Client: The site on the abasic site processing protein mixes greasy side chains with charged loops. How does a minibinder cover the former while satisfying the latter?

Target: MMYNLSNTADLIFLKDTLQVKFKYPNLYRPKLKIDGYKEQSLSIITMEDPNTVTLGIWGMLPQNFDGSWKKFQRLKNTLHVNKNDIYKNILFKEALLKRRCLIIVTGFYTHYLSEDGITDYLVEKETLKPFYLAGIYNVLDDGFITCTVINTEVNESLKSVNNLYEVMPLQIPKIFKSIWLDKNSTQKAIDHIISKPYITKFKIQKIIS

Starting binder: NSSSVGRLSRDEVDYLIRLIERFLKHSSPSRRNRRVLEDLLRRLKAKKARGENAGGLVDPINAAVAAVASE

This is the structural model for those sequences.
Amino acid sequence: MMYNLSNTADLIFLKDTLQVKFKYPNLYRPKLKIDGYKEQSLSIITMEDPNTVTLGIWGMLPQNFDGSWKKFQRLKNTLHVNKNDIYKNILFKEALLKRRCLIIVTGFYTHYLSEDGITDYLVEKETLKPFYLAGIYNVLDDGFITCTVINTEVNESLKSVNNLYEVMPLQIPKIFKSIWLDKNSTQKAIDHIISKPYITKFKIQKIIS
Amino acid sequence: NSSSVGRLSRDEVDYLIRLIERFLKHSSPSRRNRRVLEDLLRRLKAKKARGENAGGLVDPINAAVAAVASE
């Protein structure tokens, strides 16, 4: 779950559906499985340019950091942060206040632990349309964007396929895009968005290995 | 087809240059993979300096992607 995302949408479909430009359209690659441990990039929309999709390396590093992504992740895993832990760490707190992003996906993976072992699932919207995850980002000294997915409590509808980590990615409904990406939004408005339960109908697919 | 994909924008060329430079700085690729990446880096920088698009770089880019994936 926490370490794999999916974005299988066609470039033109994303541009039309989300009404956005792409900064690097010829570098965009649909991927069924984006592995967070492989230093892979996500398609994101940042506060700095809210009408343009750019690339963010999954796994946030400190602002202006000049070091190895792999070594940092071994010390502190930053692929996800639980919403209730954001204000406990200056790394995440500052990014939430100053550098919010939307992460574009078509799905995320979950894991269910039973007596028979761990079963993996791909969770997508029932409509199969792309959607936004809540993210935060930092910018490295060489200009690369690195980002973290914000987690929330497992949706009741997903408890049958997601019990291992008891969290799921926090979705940002399209109607909250402008508030989430606005540099003038108050902390109260941002905290309100993070705290709200969002109901989405999901299509769930068991992954057979 | 590689012909229309080979027309990377200036921003895309610049992004690839920075990506390769970051990879070479923070990883320890094999001598073979390092040479592949340094060759692509040189070609991208030359095209950027002349204001040219990245046409004809599809095969070098694919070789660089394969090199990174093997690490």

Consultant: The starting design lays its first helix across both. These structures and outcomes are predictions, and real binding may differ. Residues are the binder's unless marked as the target's, and each variant is compared with the reference, the best design so far.

Client: What happens to affinity with Asp11 to Trp, Leu19 to Asn and Arg22 to Ser?

Consultant: Predicted affinity falls sharply, with no reliable pose. In the reference, Leu19 and Arg22 cover target Phe144, and Arg22 pairs with target Asp142. Small polar replacements probably supply neither cover nor charge.

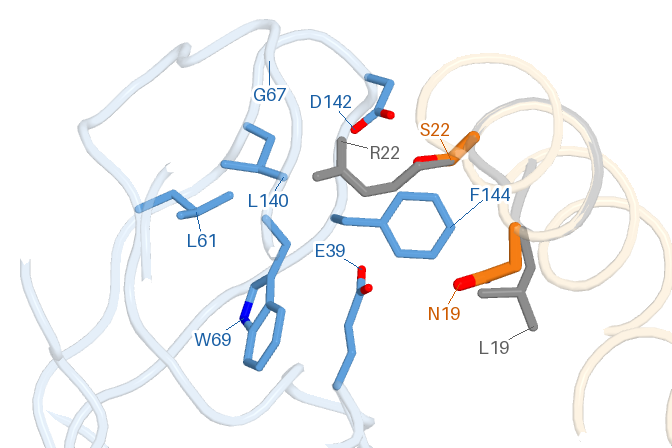
Arg22 to Ser and Leu19 to Asn overlaid on the earlier pose near target Asp142 and Phe144, with old side chains gray, new ones orange and target residues blue. Throughout, dashed lines are the polar contacts of just the one model drawn; the text follows the consensus of the predictions, so the two can differ.

Client: What is expected from Asp11 to Asn, Glu12 to Gly and Leu16 to Val?

Consultant: Likely much improved, so this becomes the reference. Glycine gives up Glu12's hydrogen bonds to target Asn26, while Val16 still meets target Leu27. The binder shifts, bringing Phe23 against target Glu39 and Asn53 against target Asn26. That repositioning may explain the gain.

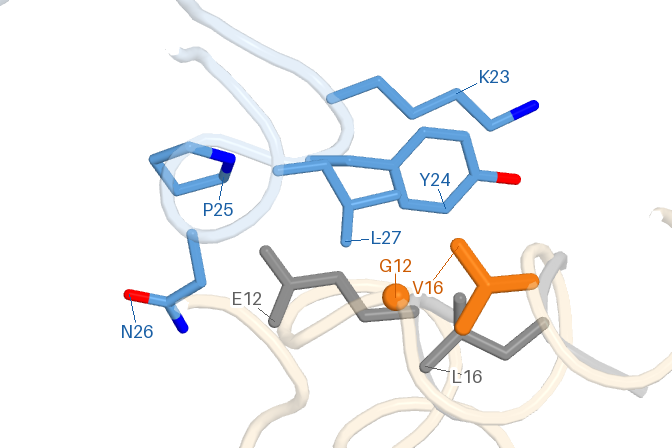
Glu12 to Gly and Leu16 to Val near target Asn26 and Leu27.

Client: Do Phe23 to Tyr, Asn53 to Ser and Val68 to Ile help?

Consultant: No, predicted binding is far worse. Tyr23 still rests on target Glu39, but the shorter Ser53 only grazes target Asn26. Hydrogen bonds to target Gly67 and Gln40 also disappear, perhaps reflecting a poorer overall fit.

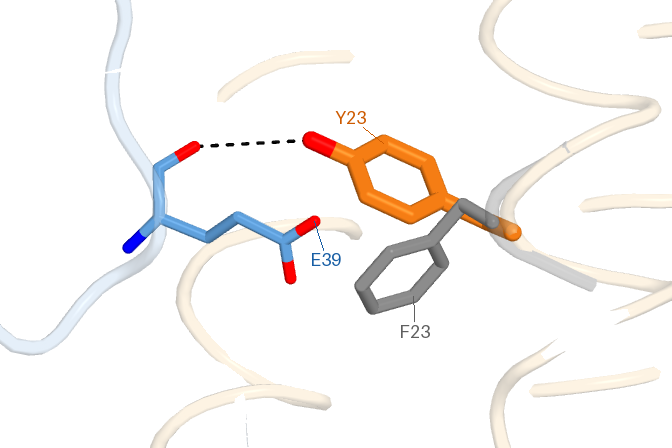
Phe23 to Tyr beside target Glu39.

Client: How would Asn11 to Thr, Gly12 to Trp and Val58 to Met change engagement?

Consultant: Modelled engagement weakens greatly. Trp12 gains contact with target Asn26 and Leu27, but Met58 loses valine's contact with target Arg29, and Asn53, Asn62 and Val65 lose their holds. The added bulk may displace them.

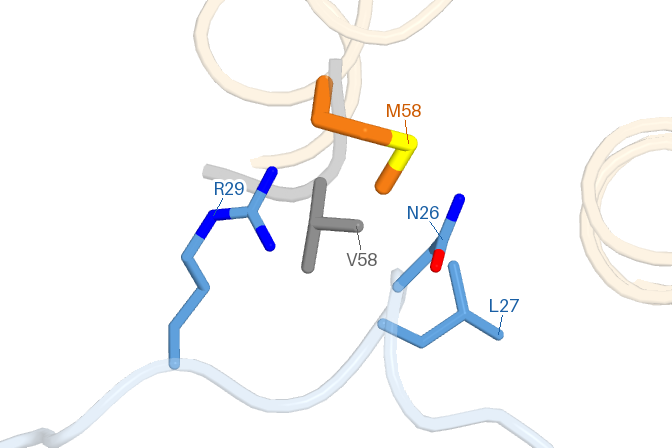
Val58 to Met near target Leu27 and Arg29.

Client: Where does affinity go with Tyr15 to Thr, Arg18 to Met and Arg22 to His?

Consultant: It is predicted to plunge, leaving the placement uncertain. Tyr15 spans target Tyr24, Leu27, Leu55 and Phe144, a patch probably too broad for threonine. The arginines' polar links to target Asp142 are also at stake.

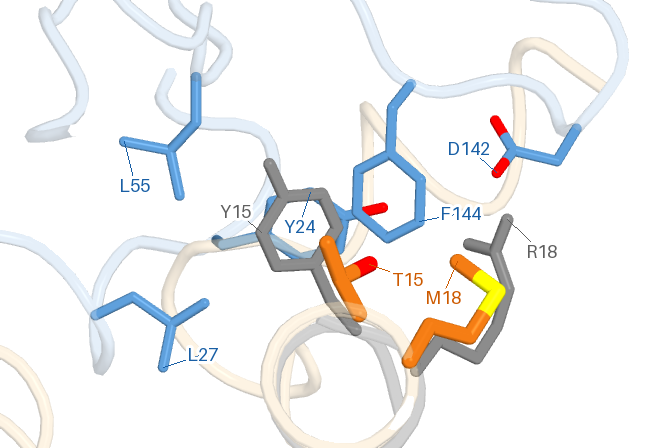
Tyr15 to Thr and Arg18 to Met overlaid on the earlier pose near target Leu55 and Phe144.

Client: Give me the outlook for Ser4 to Asn, Gly12 to Glu and Asn62 to Tyr.

Consultant: Likely improved, and all three carry forward. Glu12 again hydrogen-bonds to target Asn26. Tyr62 trades a bond to target Gln40 for one to target Leu27's backbone and lies against target Arg29. The pose shifts, and Arg22 also pairs with target Glu39. Asn4 makes no lasting contact, so the other two swaps plausibly matter more.

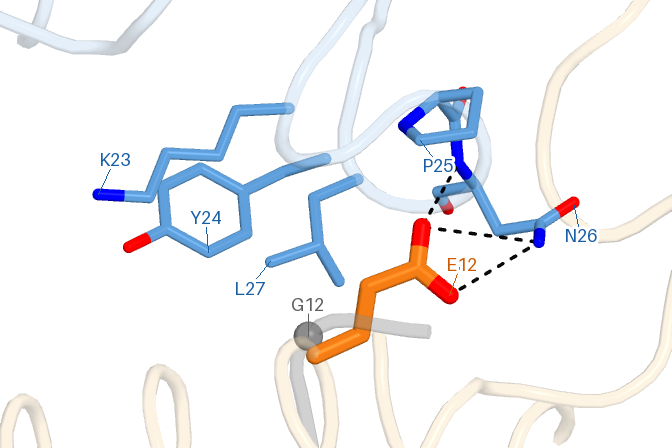
Gly12 to Glu near target Tyr24, Asn26 and Leu27.

Client: Is binding better with Tyr15 to Leu, Arg22 to Trp and Asp59 to Trp?

Consultant: No, it is predicted to be much worse, without a dependable pose. Tryptophan cannot replace Arg22's salt bridges or Asp59's with target Arg29, and leucine lacks Tyr15's broad ring.

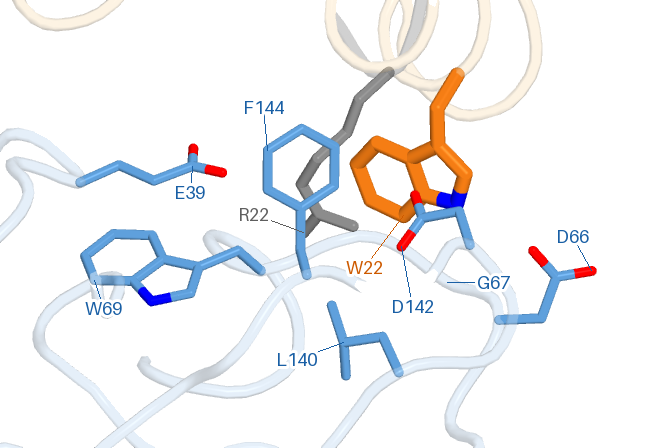
Arg22 to Trp overlaid on the earlier pose near target Glu39 and Asp142.

Client: What do Glu12 to Tyr, Val16 to Lys and Arg18 to His do to engagement?

Consultant: They weaken it severely in the model, and no clear pose emerges. Lysine brings charge where Val16 meets greasy target Leu27, a plausible mismatch. Glu12's hydrogen bonds and Arg18's contact with target Phe144 are also at risk.

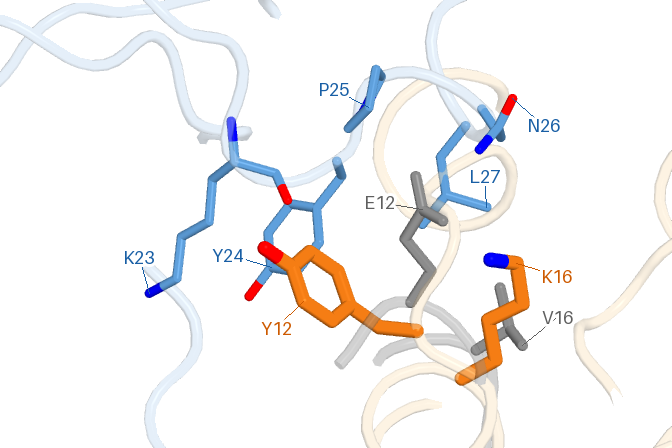
Glu12 to Tyr and Val16 to Lys overlaid on the earlier pose near target Asn26 and Leu27.

Client: How does affinity respond to Ser2 to His, Val5 to Ser and Asn11 to Gln?

Consultant: Predicted affinity holds steady, and the reference stays. The longer Gln11 reaches target Lys23's backbone with a hydrogen bond, to no evident benefit. Positions 2 and 5 remain peripheral.

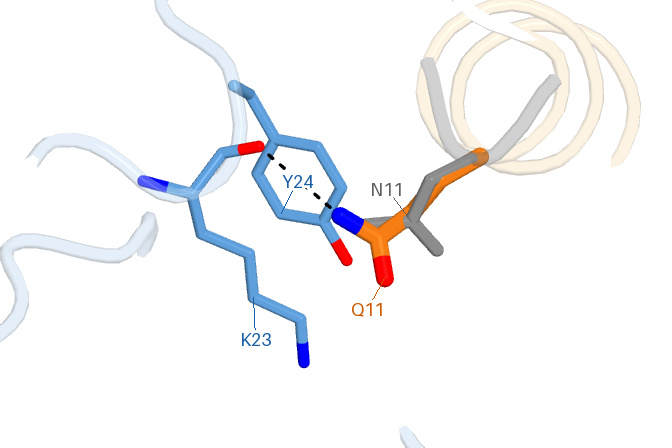
Asn11 to Gln beside target Lys23 and Tyr24.

Client: What is the forecast for Glu12 to Gly, Arg18 to Gln and Tyr62 to Arg?

Consultant: Likely much impaired. The binder docks differently: Gln18 has no lasting partner, and Arg62 pairs with target Glu166. Gly12 appeared in an earlier gain, so its effect seems to depend on the accompanying residues.

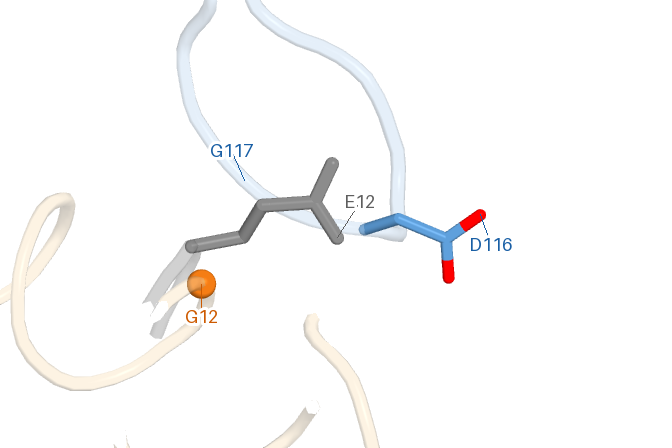
Glu12 to Gly near target Asp116 and Gly117, with the old binder overlaid on the new pose.

Client: Do Asn4 to Leu, Asn11 to Pro and Lys25 to Arg improve binding?

Consultant: No, predicted binding stays about the same, and the reference stands. Arg25 keeps the salt bridge to target Asp66, suggesting that either positive side chain serves. Leu4 and Pro11 make little or no contact.

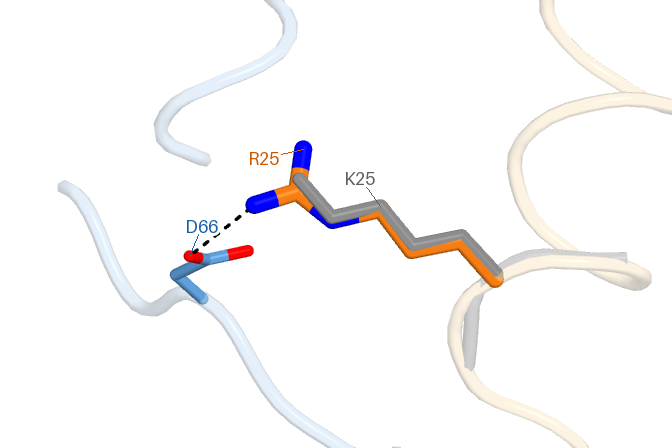
Lys25 to Arg beside target Asp66.

Client: How is engagement affected by Asn1 to Phe, Leu19 to Val and Arg22 to Ile?

Consultant: Modelled engagement weakens drastically, with no trustworthy pose. Valine may be too short to reach target Phe144, and isoleucine offers no charge to target Glu39 and Asp142.

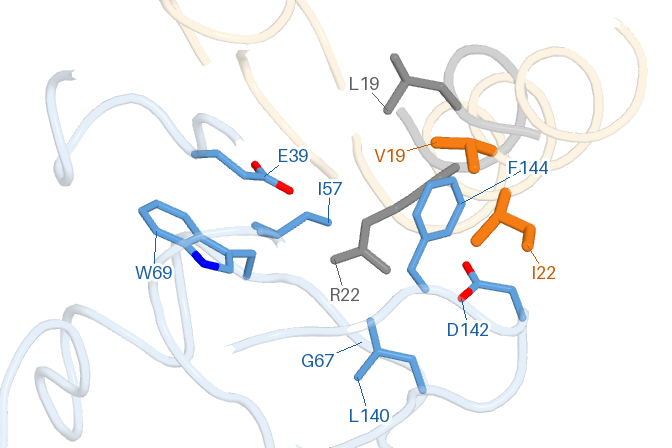
Arg22 to Ile and Leu19 to Val overlaid on the earlier pose near target Asp142 and Phe144.

Client: What becomes of affinity with Glu12 to Val, Tyr15 to Phe and Val16 to Thr?

Consultant: Expected affinity drops steeply, and the pose is unresolved. Phenylalanine keeps the ring, but valine cannot make Glu12's hydrogen bonds, and threonine adds polarity beside target Leu27. This doesn't establish that Tyr15's hydroxyl matters.

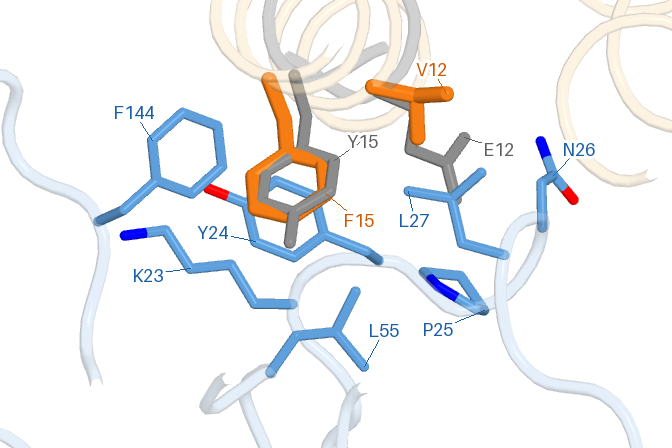
Tyr15 to Phe and Glu12 to Val near target Tyr24, Asn26 and Leu27.

Client: What should I expect from Ser3 to Asn, Arg22 to Asn and Asp59 to Tyr?

Consultant: Likely far poorer binding, with no convincing placement. Neutral residues replace both Arg22 and Asp59, so their lost salt bridges are a plausible cause.

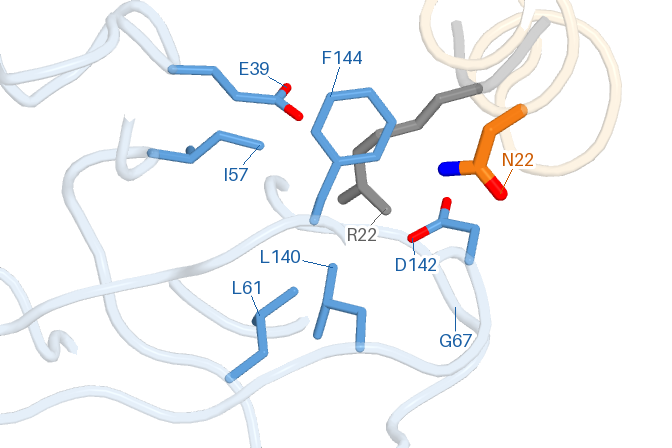
Arg22 to Asn overlaid on the earlier pose near target Glu39 and Asp142.

Client: Does binding go up with Val5 to Ile, Glu12 to Lys and Tyr15 to Glu?

Consultant: No, the prediction is far worse, and no firm pose appears. Glu15 would put charge into the greasy patch, while lysine cannot accept hydrogen bonds from target Asn26 as glutamate can.

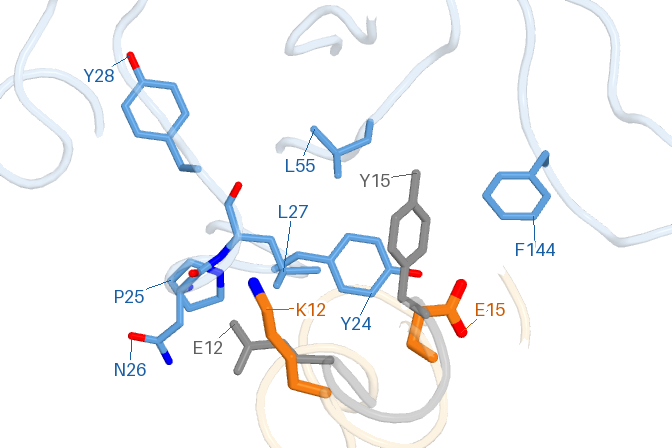
Glu12 to Lys and Tyr15 to Glu overlaid on the earlier pose near target Asn26 and Leu55.

Client: How would Asn1 to Tyr, Asn11 to Lys and Phe23 to Asp alter engagement?

Consultant: It weakens greatly in the model. Lys11 rests on target Tyr24, but Asp23 puts negative charge beside target Glu39, probably repelling it. The third helix also loses Val58's contact with target Leu27 and Asp59's salt bridge.

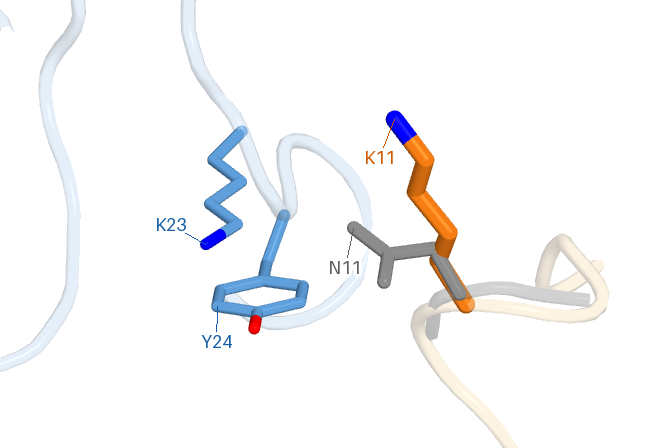
Asn11 to Lys beside target Lys23 and Tyr24.

Client: What happens to affinity with Arg7 to Gln, Leu8 to Val and Leu19 to Phe?

Consultant: Predicted affinity falls. Gln7 keeps its backbone bond to target Asn26, which the shorter Val8 merely brushes. Phe19 adds contact with target Ile57, but Arg22 loses target Glu39 and Tyr62 loses both partners, perhaps because the larger ring disturbs the fit.

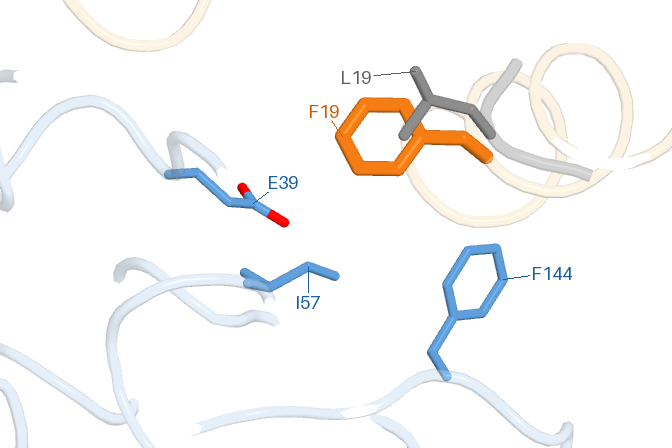
Leu19 to Phe near target Ile57 and Phe144.

Client: Which design comes out best?

Consultant: The one carrying Ser4 to Asn, Asp11 to Asn, Leu16 to Val and Asn62 to Tyr, with Glu12 restored. It is predicted to bind far better than the start, with a well-defined interface.

Final binder: NSSNVGRLSRNEVDYVIRLIERFLKHSSPSRRNRRVLEDLLRRLKAKKARGENAGGLVDPIYAAVAAVASE

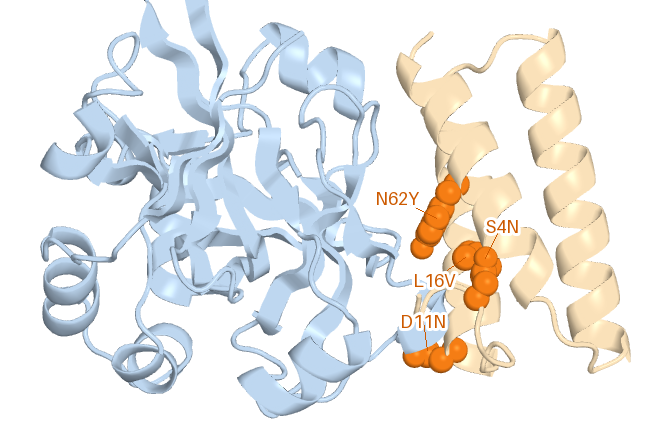
The final complex, with the target pale blue, the binder pale orange and side chains that differ from the start as orange spheres.

Client: What does this target want from a binder?

Consultant: The predictions favor a nonpolar center with matched polar edges, though grouped swaps leave individual contributions uncertain. Tyr15's ring covers the greasy patch, with modest hydrophobic side chains at 16 and 19 and Arg18 against target Phe144. Around them, the favored arrangement has Arg22 pairing with target Glu39 and Asp142, a positive residue at 25 for target Asp66, and Glu12 bonding to target Asn26. On the third helix, Val58 meets target Leu27, while Asp59 and Tyr62 engage target Arg29.

Positions 2, 4, 5 and 11 look tolerant. The predictions argue against replacing Tyr15 or Arg22, putting charge on the greasy patch, placing an acid at 23, or adding bulk at the expense of existing polar contacts.